The starting design is an antibody Fv that sits against strands and neighbouring loops of an L,D-TPase catalytic domain-containing protein from Burkholderia. Every structure and outcome here is predicted, and none rests on a binding measurement.

Target: MSSGARRNQQVGGKKSSAAKRIVVDLSNQRVEAFEGAARVFRFDCVTGDSEHPTDRGAFRIMQKYPTYRSRAYDVQMDYAMFFTGDGKALHQYHGPMPLSLVRMARNTVSDWFGSHGCVRLAEADAKRLYDWAPMGTVVQVS

Starting design: VH: QVQLVQSGAEVKKPGASVKVSCKAFGYTFTDYWMHWVRQAPGQGLEWVGWIYPPNGTTRYAQKFQGRVTMTRDTSISTAYMELSRLRSDDTAVYYCARSPVDNFERFDSWGQGTMVTVSS VL: DIQMTQSPSSVSASVGDRVTIACQASQYVDDFLNWYQQRPGKAPQLLIYAASNLQSGVPSRFSGSGSGTDFTLTINSLQPEDFATYYCQQHDFFQSTFGGGTKLEIK

In silico complex, binder last:
């Protein structure tokens, strides 16, 4: 059992000199992580659909939970990094279908497992991003 | 020394608006969330909402959605709560309270409270 | 919405007693549960956060326990200055709900 099952208690927001940022590319369904000009991660993702889009714009990670149960959707959100006030996050995908299949079918099968505009990542990718990104990390959605 | 200093008491008529201020001293304003909590006379505590000072993002309790606006001015380390279309049951002491950005739920410092009285 | 039910609504006890106050959430809240003390005419003050963590400066006679839906605040060896109203609060990024309060009166 990981001690990180509780909410994240690590102090963040003072690491702006490292110039960390996350770029969510809606067209290519990809998340990229940068330290300055250097890309340190590139991950496949599934974002919101036309009915529940992922908002474009510049955001910051405002809250992180290593585990979190969404009460509105009765769904487990692991490695959750919330970046909007209405609760959109980057988090682990928990659906029964492989993420690659969901990416291929997303415009055909809307609302699979209650995305509601979240950015969903494979478990290993979500964990790597979560461990890397402190509170206050810029999230650019384009 | 950490201190949250709120604006003075207000007396309002039903239908009016009130704007309460909360000025922060002794800490970096943008390192902490600001929450608003109210307490009607002789009653318990009721959360109104929060604001994230770095970018002004807000979330309001459903009961207040559409009537409350929270803002901040980071240049003077001040948060504001405006409540519109006041009713007599909005009579309460309104508190601001901060929490660390890395421990969202820990309201570790509170303002002195602002009494808002709504009476015809 | 999560409802927080606090019991008892009031309690009268003697100095030196052990007092236990209960708080029940209508839904699972993990350990996102705080306890506050409010003296008459004053703002609330944090006692316990994340169900069981003692806030700095709070005497060790205060303790919290529980997880999920059932939570307890315990005051060991009650002191005269502990006269106050006590509130639990469920609070996370999305919502916050306080219990109705427990008024503690010293006999």
């Amino acid at each position: 059992m990981s001690s990180g099952a509780r909410r994240n208690q690590q102090v963040g927001g003072k690491k702006s000199s490292a110039a960390k940022r996350i770029v969510v590319d809606l067209s290519n369904q990809r998340v990229e992580a940068f330290e300055g000009a250097a890309r340190v991660f590139r991950f496949d993702c599934v974002t919101g659909d036309s009915e529940h889009p992922t908002d474009r714009g510049a955001f910051r990670i405002m809250q992180k939970y290593p585990t979190y149960r969404s009460r509105a959707y009765d769904v487990q959100m692991d490695y959750a990094m919330f970046f909007t006030g209405d609760g959109k996050a980057l988090h682990q995908y928990h659906g029964p279908m492989p993420l690659s299949l969901v990416r291929m079918a997303r415009n055909t099968v809307s609302d699979w497992f209650g995305s509601h505009g979240c950015v969903r990542l494979a478990e290993a990718d979500a964990k790597r991003l979560y461990d890397w990104a402190p509170m206050g990390t810029v999230v650019q959605v384009s | 020394q950490v201190q949250l200093v709120q604006s003075g008491a207000e007396v309002k008529k039903p239908g009016a608006s009130v704007k309460v201020s909360c000025k922060a001293f002794g800490y970096t304003f943008t390192d902490y969330w600001m929450h608003w909590v109210r307490q009607a006379p002789g009653q318990g505590l009721e959360w109104v909402g929060w604001i994230y000072p770095p970018n002004g993002t807000t979330r309001y309790a459903q009961k207040f959605q559409g009537r409350v606006t929270m803002t901040r001015d980071t240049s003077i380390s001040t948060a504001y709560m405006e409540l519109s279309r006041l009713r007599s049951d909005d009579t309460a002491v309104y508190y601001c309270a901060r929490s660390p950005v890395d421990n969202f739920e820990r309201f570790d410092s509170w303002g002195q409270g602002t009494m808002v009285t709504v009476s015809s | 919405d999560i409802q927080m039910t606090q019991s008892p609504s009031s309690v009268s006890a003697s100095v030196g007693d052990r007092v236990t106050i209960a708080c029940q959430a209508s839904q699972y809240v993990d350990d996102f549960l705080n306890w506050y003390q409010q003296r008459p005419g004053k703002a609330p003050q944090l006692l316990i956060y994340a169900a069981s963590n003692l806030q700095s400066g709070v005497p060790s006679r205060f303790s919290g326990s529980g997880s999920g839906t059932d939570f307890t605040l315990t005051i060991n060896s009650l002191q005269p200055e502990d006269f106050a109203t006590y509130y639990c609060q469920q609070h996370d990024f999305f919502q916050s709900t306080f219990g109705g309060g427990t008024k503690l009166e010293i006999k």

Binder residues are marked HC or LC for heavy or light chain and numbered sequentially along each; unmarked residues are the target's. HC Trp33, HC Tyr52 and HC Thr57 gather around Met62, and HC Arg59 hydrogen-bonds to the Gly85 backbone. In CDR-L3, LC Phe93 and LC Phe94 cover a patch including Tyr65, Tyr68 and Phe82. HC Glu105 and LC Asp31 form salt bridges near the target's N-terminus. Each mutant is built on the template, the best design so far, and compared with it.

What does LC Val29→Tyr + LC Phe32→Asp do? It comes out behind in the prediction, with no reliable pose. In CDR-L1, the valine has no steady target contact, while the phenylalanine lies against Arg7 and Tyr65. Trading that ring for a carboxylate plausibly costs packing, though the new tyrosine may contribute.

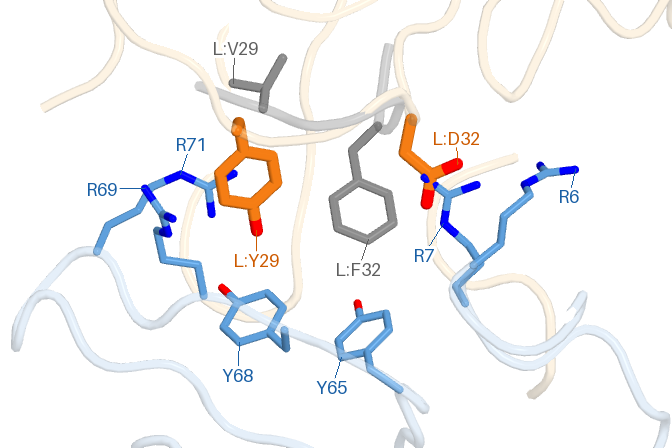
LC Val29→Tyr + LC Phe32→Asp is laid onto the template's pose near Arg7 and Tyr65, with old side chains gray, new ones orange and target residues blue. Throughout, dashed lines are the polar contacts of just the one model drawn; the text follows the consensus of the predictions, so the two can differ.

How does LC Phe93→Tyr fare? The prediction puts it far behind. The phenylalanine nestles among Met62, Gln63, Tyr65 and Phe82, and the mutant cannot be confidently placed. Only a hydroxyl is added, which suggests that this site lacks room or a polar partner for it.

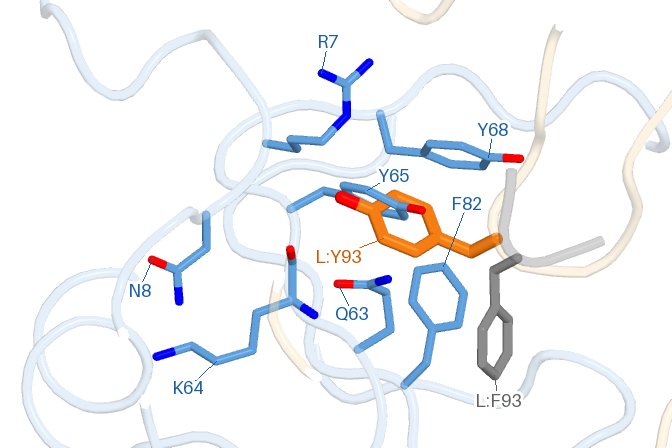
LC Phe93→Tyr is overlaid on the template's pose beside Gln63, Tyr65 and Phe82.

What follows from HC Tyr52→Lys + LC Gln27→Trp? This mutant falls behind in the prediction, its pose uncertain. The CDR-H2 tyrosine rests on Met62, and the CDR-L1 glutamine grazes Arg71. Lysine may be a poorer partner for methionine, but the two effects cannot be separated.

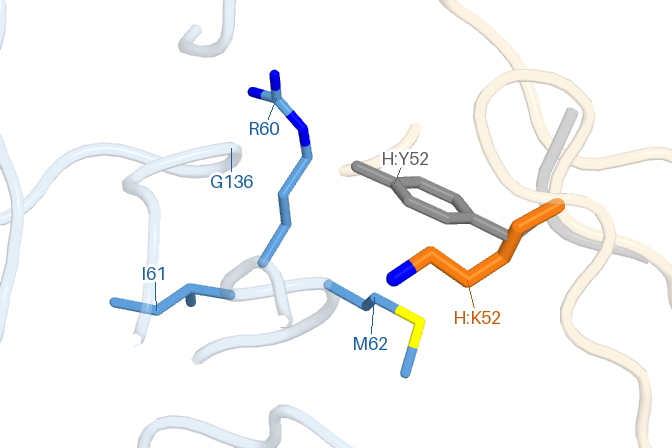
HC Tyr52→Lys is laid onto the template's pose near Arg60 and Met62.

And HC Tyr52→Asn + HC Glu105→Trp? It comes out about level, and the template stays. Asparagine gives up the Met62 contact, while in CDR-H3 a salt bridge to Arg7 gives way to tryptophan packing against Gln63. The pose shifts: HC Trp50 reaches Gly85, HC Asp102 reaches Met135 and HC Phe104 reaches Met62, but HC Thr57 leaves Met62 and LC Phe94 leaves Phe82. Gains and losses seem to cancel.

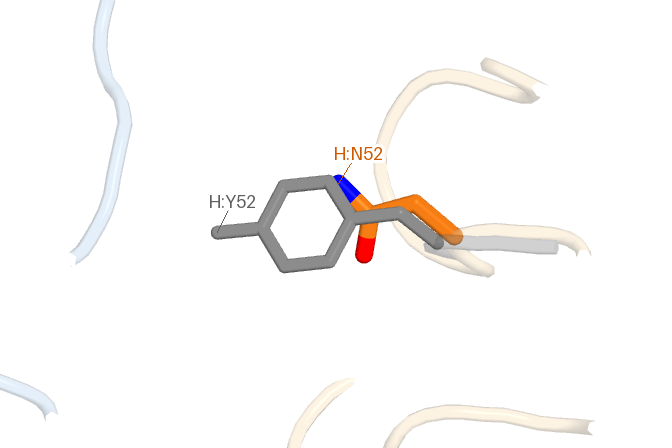
HC Tyr52→Asn is shown with the template laid onto the new pose and no target residue close enough to draw.

Where does HC Val101→Ile + HC Asp102→Thr land? It lands behind in the prediction, without a dependable pose. In CDR-H3, the valine skims Gly12, Met62 and Met135, and the aspartate lies against Val11. Either added bulk or lost charge could be responsible.

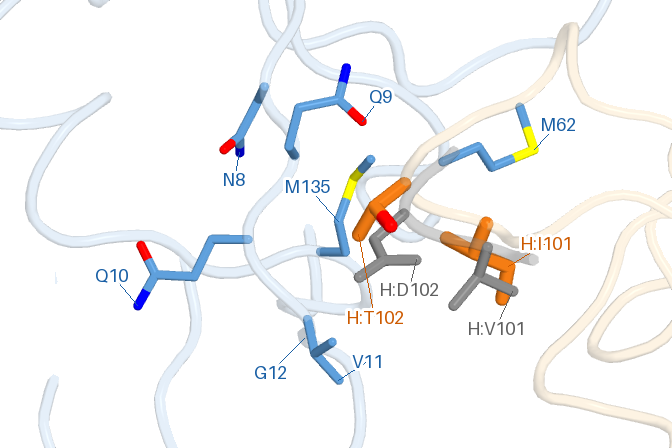
HC Val101→Ile + HC Asp102→Thr is overlaid on the template's pose near Val11, Met62 and Met135.

What about HC Thr58→Val + LC Asp30→Gln? The pair comes out ahead in the prediction and becomes the template. HC position 58 only brushes Gly85 with either side chain. The CDR-L1 aspartate has no steady partner, whereas glutamine hydrogen-bonds to the Arg69 backbone. Its longer reach and ability to donate hydrogen bonds offer a likely explanation, although neither substitution is tested alone.

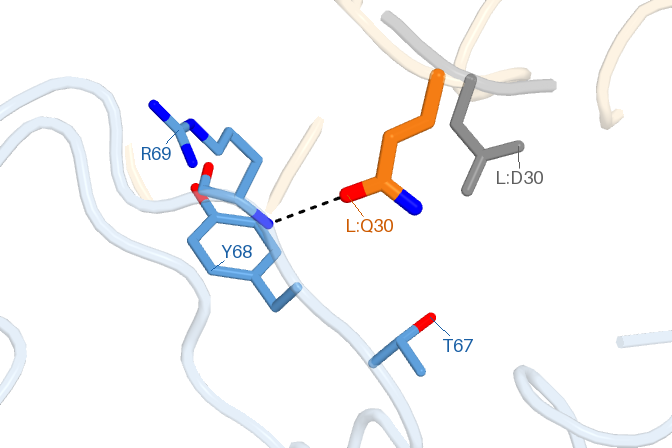
LC Asp30→Gln is shown beside Thr67, Tyr68 and Arg69.

How does HC Phe104→Ser + LC Asp92→Tyr compare? It trails far behind in the prediction, and no trustworthy pose emerges. The phenylalanine merely grazes Gln63, but the CDR-L3 aspartate packs against Tyr68, hydrogen-bonds to it and forms a salt bridge with Arg71. A bulky, neutral tyrosine cannot keep that charge pairing, which may be the larger loss.

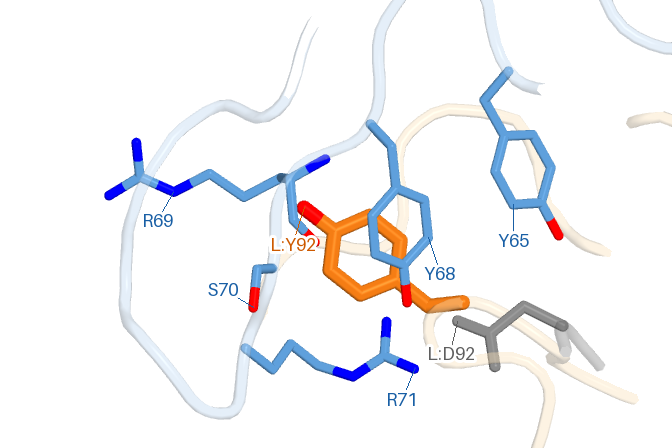
LC Asp92→Tyr is laid onto the template's pose near Tyr68 and Arg71.

What happens with HC Asn55→Tyr + LC Gln30→Ser? This mutant is predicted far behind, with an unsettled pose. Serine is probably too short for glutamine's bond to the Arg69 backbone. The CDR-H2 asparagine sits at the edge of Arg60, where a large ring might also interfere.

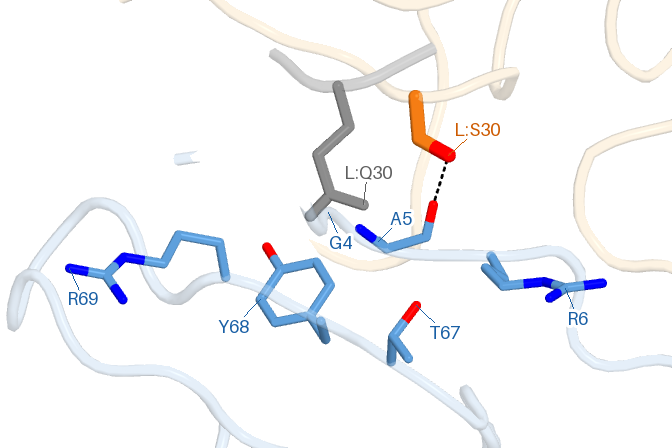
LC Gln30→Ser appears with Thr67, Tyr68 and Arg69.

What is the effect of HC Asp102→Tyr alone? It drops far behind in the prediction. The aspartate now makes only glancing contact with Arg7, Asn8 and Met135, and the mutant has no reliable placement. Such light contacts do not explain so large a loss.

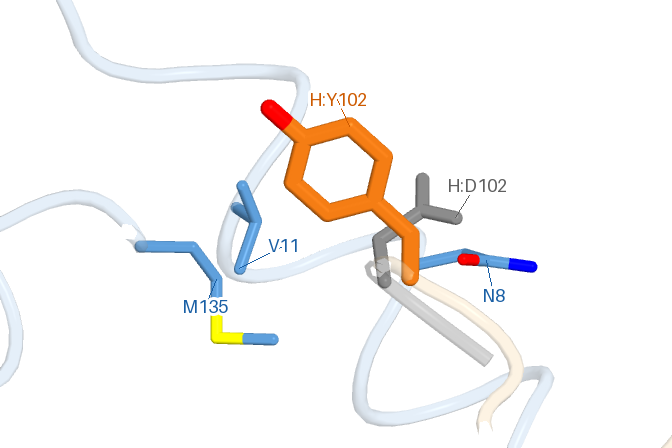
HC Asp102→Tyr is shown near Asn8, Val11 and Met135.

And HC Asp102→Thr at the same position? The prediction places it behind. Threonine brushes only Met135; HC Val101 gains packing there, while HC Tyr52 loses it against Arg60. Both replacements remove a negative charge near Arg7, so that charge may matter even without a salt bridge.

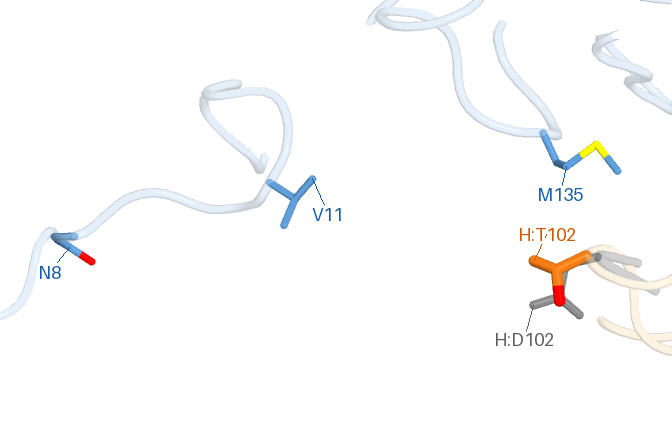
HC Asp102→Thr is drawn with Asn8, Val11 and Met135.

What comes of LC Asp31→Gly + LC Asp92→Asn? It comes out far behind, lacking a confident predicted pose. LC Asp31 now hardly reaches Arg6, whereas LC Asp92 engages Tyr68 and Arg71. Asparagine keeps the size but drops the charge, pointing to the Arg71 salt bridge, though glycine could also loosen CDR-L1.

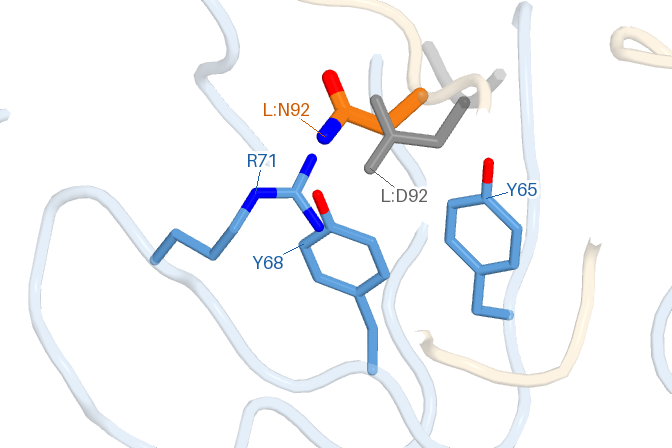
LC Asp92→Asn is overlaid on the template's pose beside Tyr65, Tyr68 and Arg71.

How does LC Phe94→Leu + LC Gln95→Asp fare? It moves ahead in the prediction, and both substitutions join the template. Leucine keeps the packing against Tyr68 and Phe82, though not Gly87. Aspartate turns a passing contact with Arg71 into a salt bridge, and LC Gln30 adds a hydrogen bond to the Thr67 backbone. The added charge pairing plausibly helps while leucine preserves hydrophobic cover, but the credit belongs to the pair.

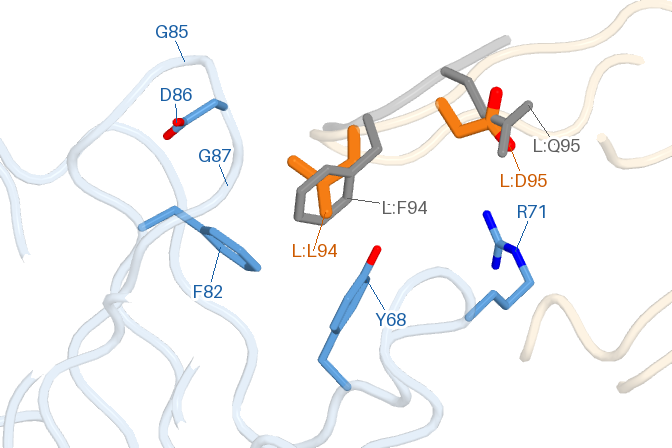
LC Phe94→Leu + LC Gln95→Asp is shown with Tyr68, Arg71 and Phe82.

Where does LC Gln30→Val + LC Ala50→Gln stand? The prediction leaves it far behind. Valine's side chain cannot hydrogen-bond, so the links to the Thr67 and Arg69 backbone vanish, and LC Phe32 comes off Tyr68. LC position 50, in CDR-L2, has no steady contact either way, making the lost bonds the likelier cause.

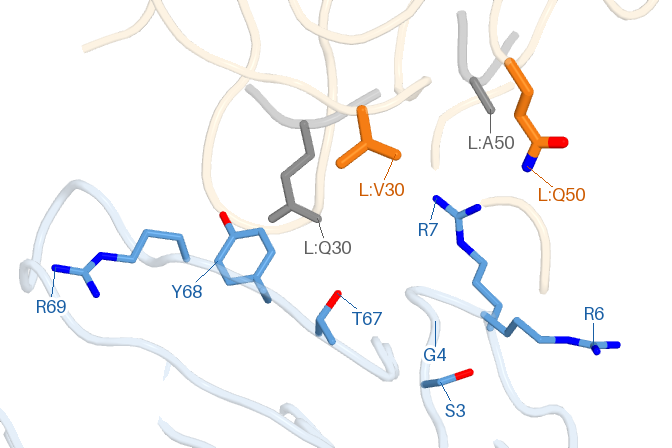
LC Gln30→Val + LC Ala50→Gln appears near Arg6, Arg7, Thr67 and Arg69.

What does HC Arg59→Tyr + HC Phe104→Arg do? It falls far behind in the prediction, with no dependable pose. It removes the arginine that bonds to the Gly85 backbone and introduces another in CDR-H3, near Gln63. The lost bond, the relocated charge or both may be at fault.

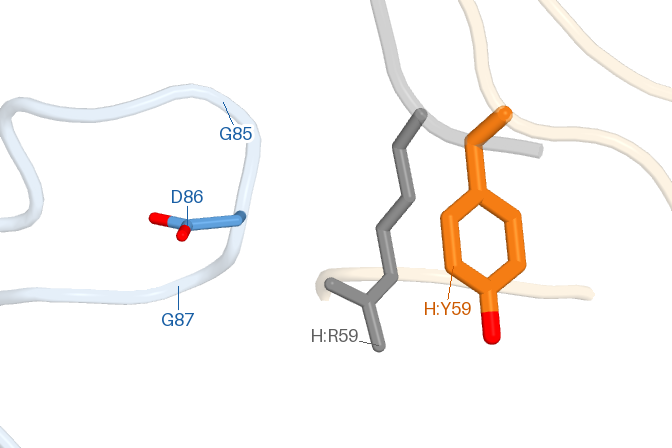
HC Arg59→Tyr is drawn beside Gly85, Asp86 and Gly87.

What about HC Phe104→Gln by itself? This mutant comes out ahead in the prediction and becomes the template. Either side chain only grazes Gln63. Elsewhere, LC Phe93 gains packing against Thr84, while HC Trp50 loses it against Met62. A neutral polar group may suit this lightly engaged position and let the interface settle, but its own contacts do not explain the gain.

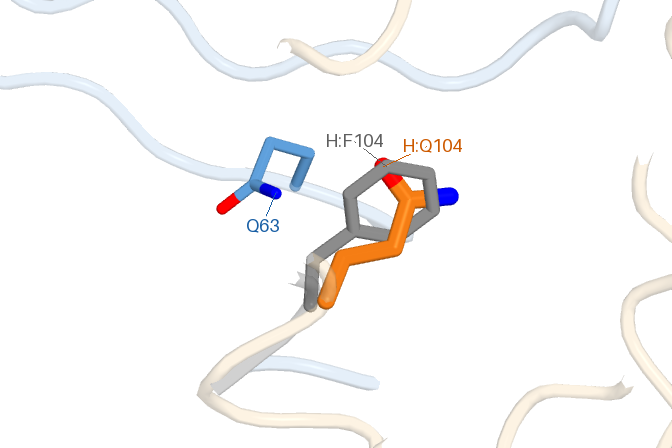
HC Phe104→Gln is shown next to Gln63.

How does LC Asp92→Trp + LC Phe93→Leu compare? It is far behind in the prediction and cannot be placed reliably. Tryptophan cannot supply the aspartate's salt bridge to Arg71. Leucine replaces a ring that touches Met62, Gln63, Tyr65, Phe82 and Thr84, on a residue whose backbone also bonds to Tyr65. Either loss could be costly.

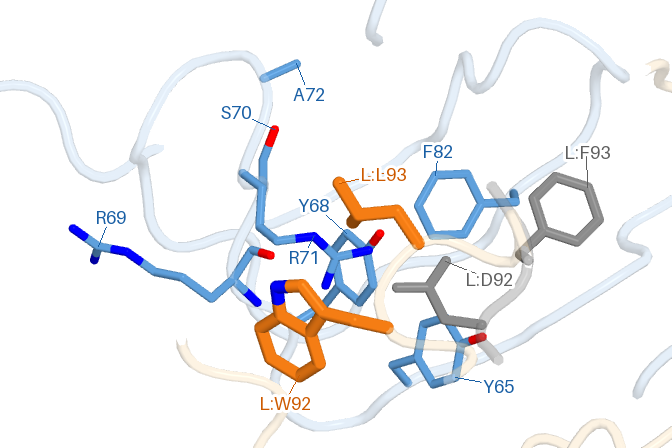
LC Asp92→Trp + LC Phe93→Leu is laid onto the template's pose near Tyr65, Tyr68, Arg71 and Phe82.

What follows from HC Thr57→His? It comes out behind in the prediction. Histidine keeps threonine's Met62 contact and adds the target's Phe59, but the pose shifts, bringing HC Trp50 onto Gly85 and LC Tyr28 off Arg69. Extra bulk in CDR-H2 may gain local contact at the expense of the light chain's fit.

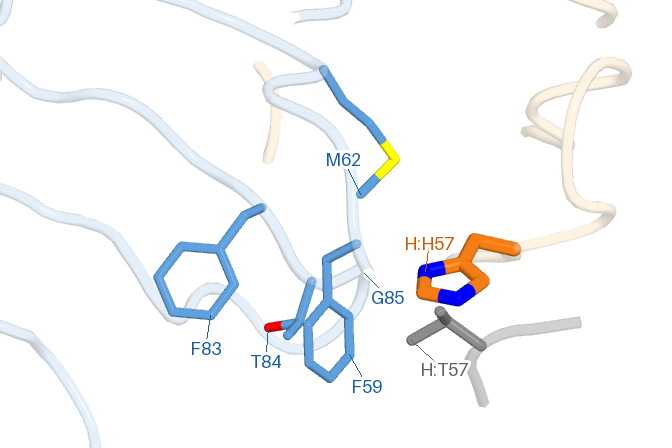
HC Thr57→His is shown with the target's Phe59, Met62 and Gly85.

The best design overall carries HC Thr58→Val + HC Phe104→Gln + LC Asp30→Gln + LC Phe94→Leu + LC Gln95→Asp. It comes out far ahead of the start in the prediction, with a confidently modelled interface.

Its sequence: VH: QVQLVQSGAEVKKPGASVKVSCKAFGYTFTDYWMHWVRQAPGQGLEWVGWIYPPNGTVRYAQKFQGRVTMTRDTSISTAYMELSRLRSDDTAVYYCARSPVDNQERFDSWGQGTMVTVSS VL: DIQMTQSPSSVSASVGDRVTIACQASQYVQDFLNWYQQRPGKAPQLLIYAASNLQSGVPSRFSGSGSGTDFTLTINSLQPEDFATYYCQQHDFLDSTFGGGTKLEIK

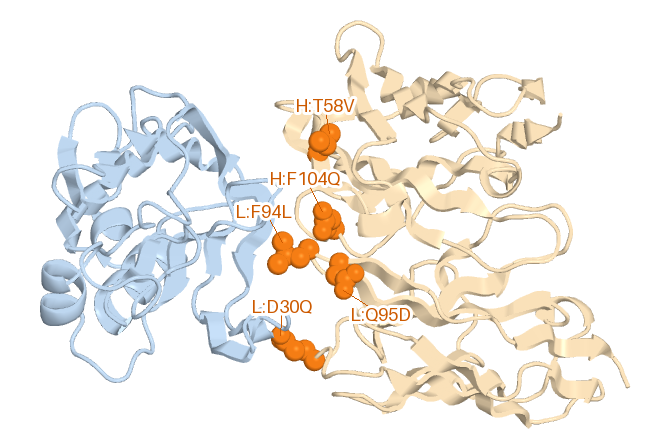
The whole complex is shown with the target pale blue, the binder pale orange and side chains that differ from the start as orange spheres.

Against this target, the predictions favor an interface centred on CDR-L3: phenylalanine at LC 93 among Met62, Tyr65 and Phe82, a hydrophobic residue such as leucine at LC 94, and aspartates at LC 92 and LC 95 facing Arg71. They also favor glutamine at LC 30 to reach the Thr67 and Arg69 backbone, with LC Phe32 against Tyr65 and Tyr68. Many of these preferences rest on paired substitutions.

On the heavy chain, the favored design keeps HC Trp33, HC Tyr52 and a small HC Thr57 around Met62, along with HC Arg59 at Gly85, aspartate at HC 102 and glutamine at HC 104. The predictions argue against a hydroxyl on LC Phe93, histidine at HC 57 and tyrosine or threonine at HC 102, and, less directly, against removing the charge at LC 92 or shortening LC Gln30.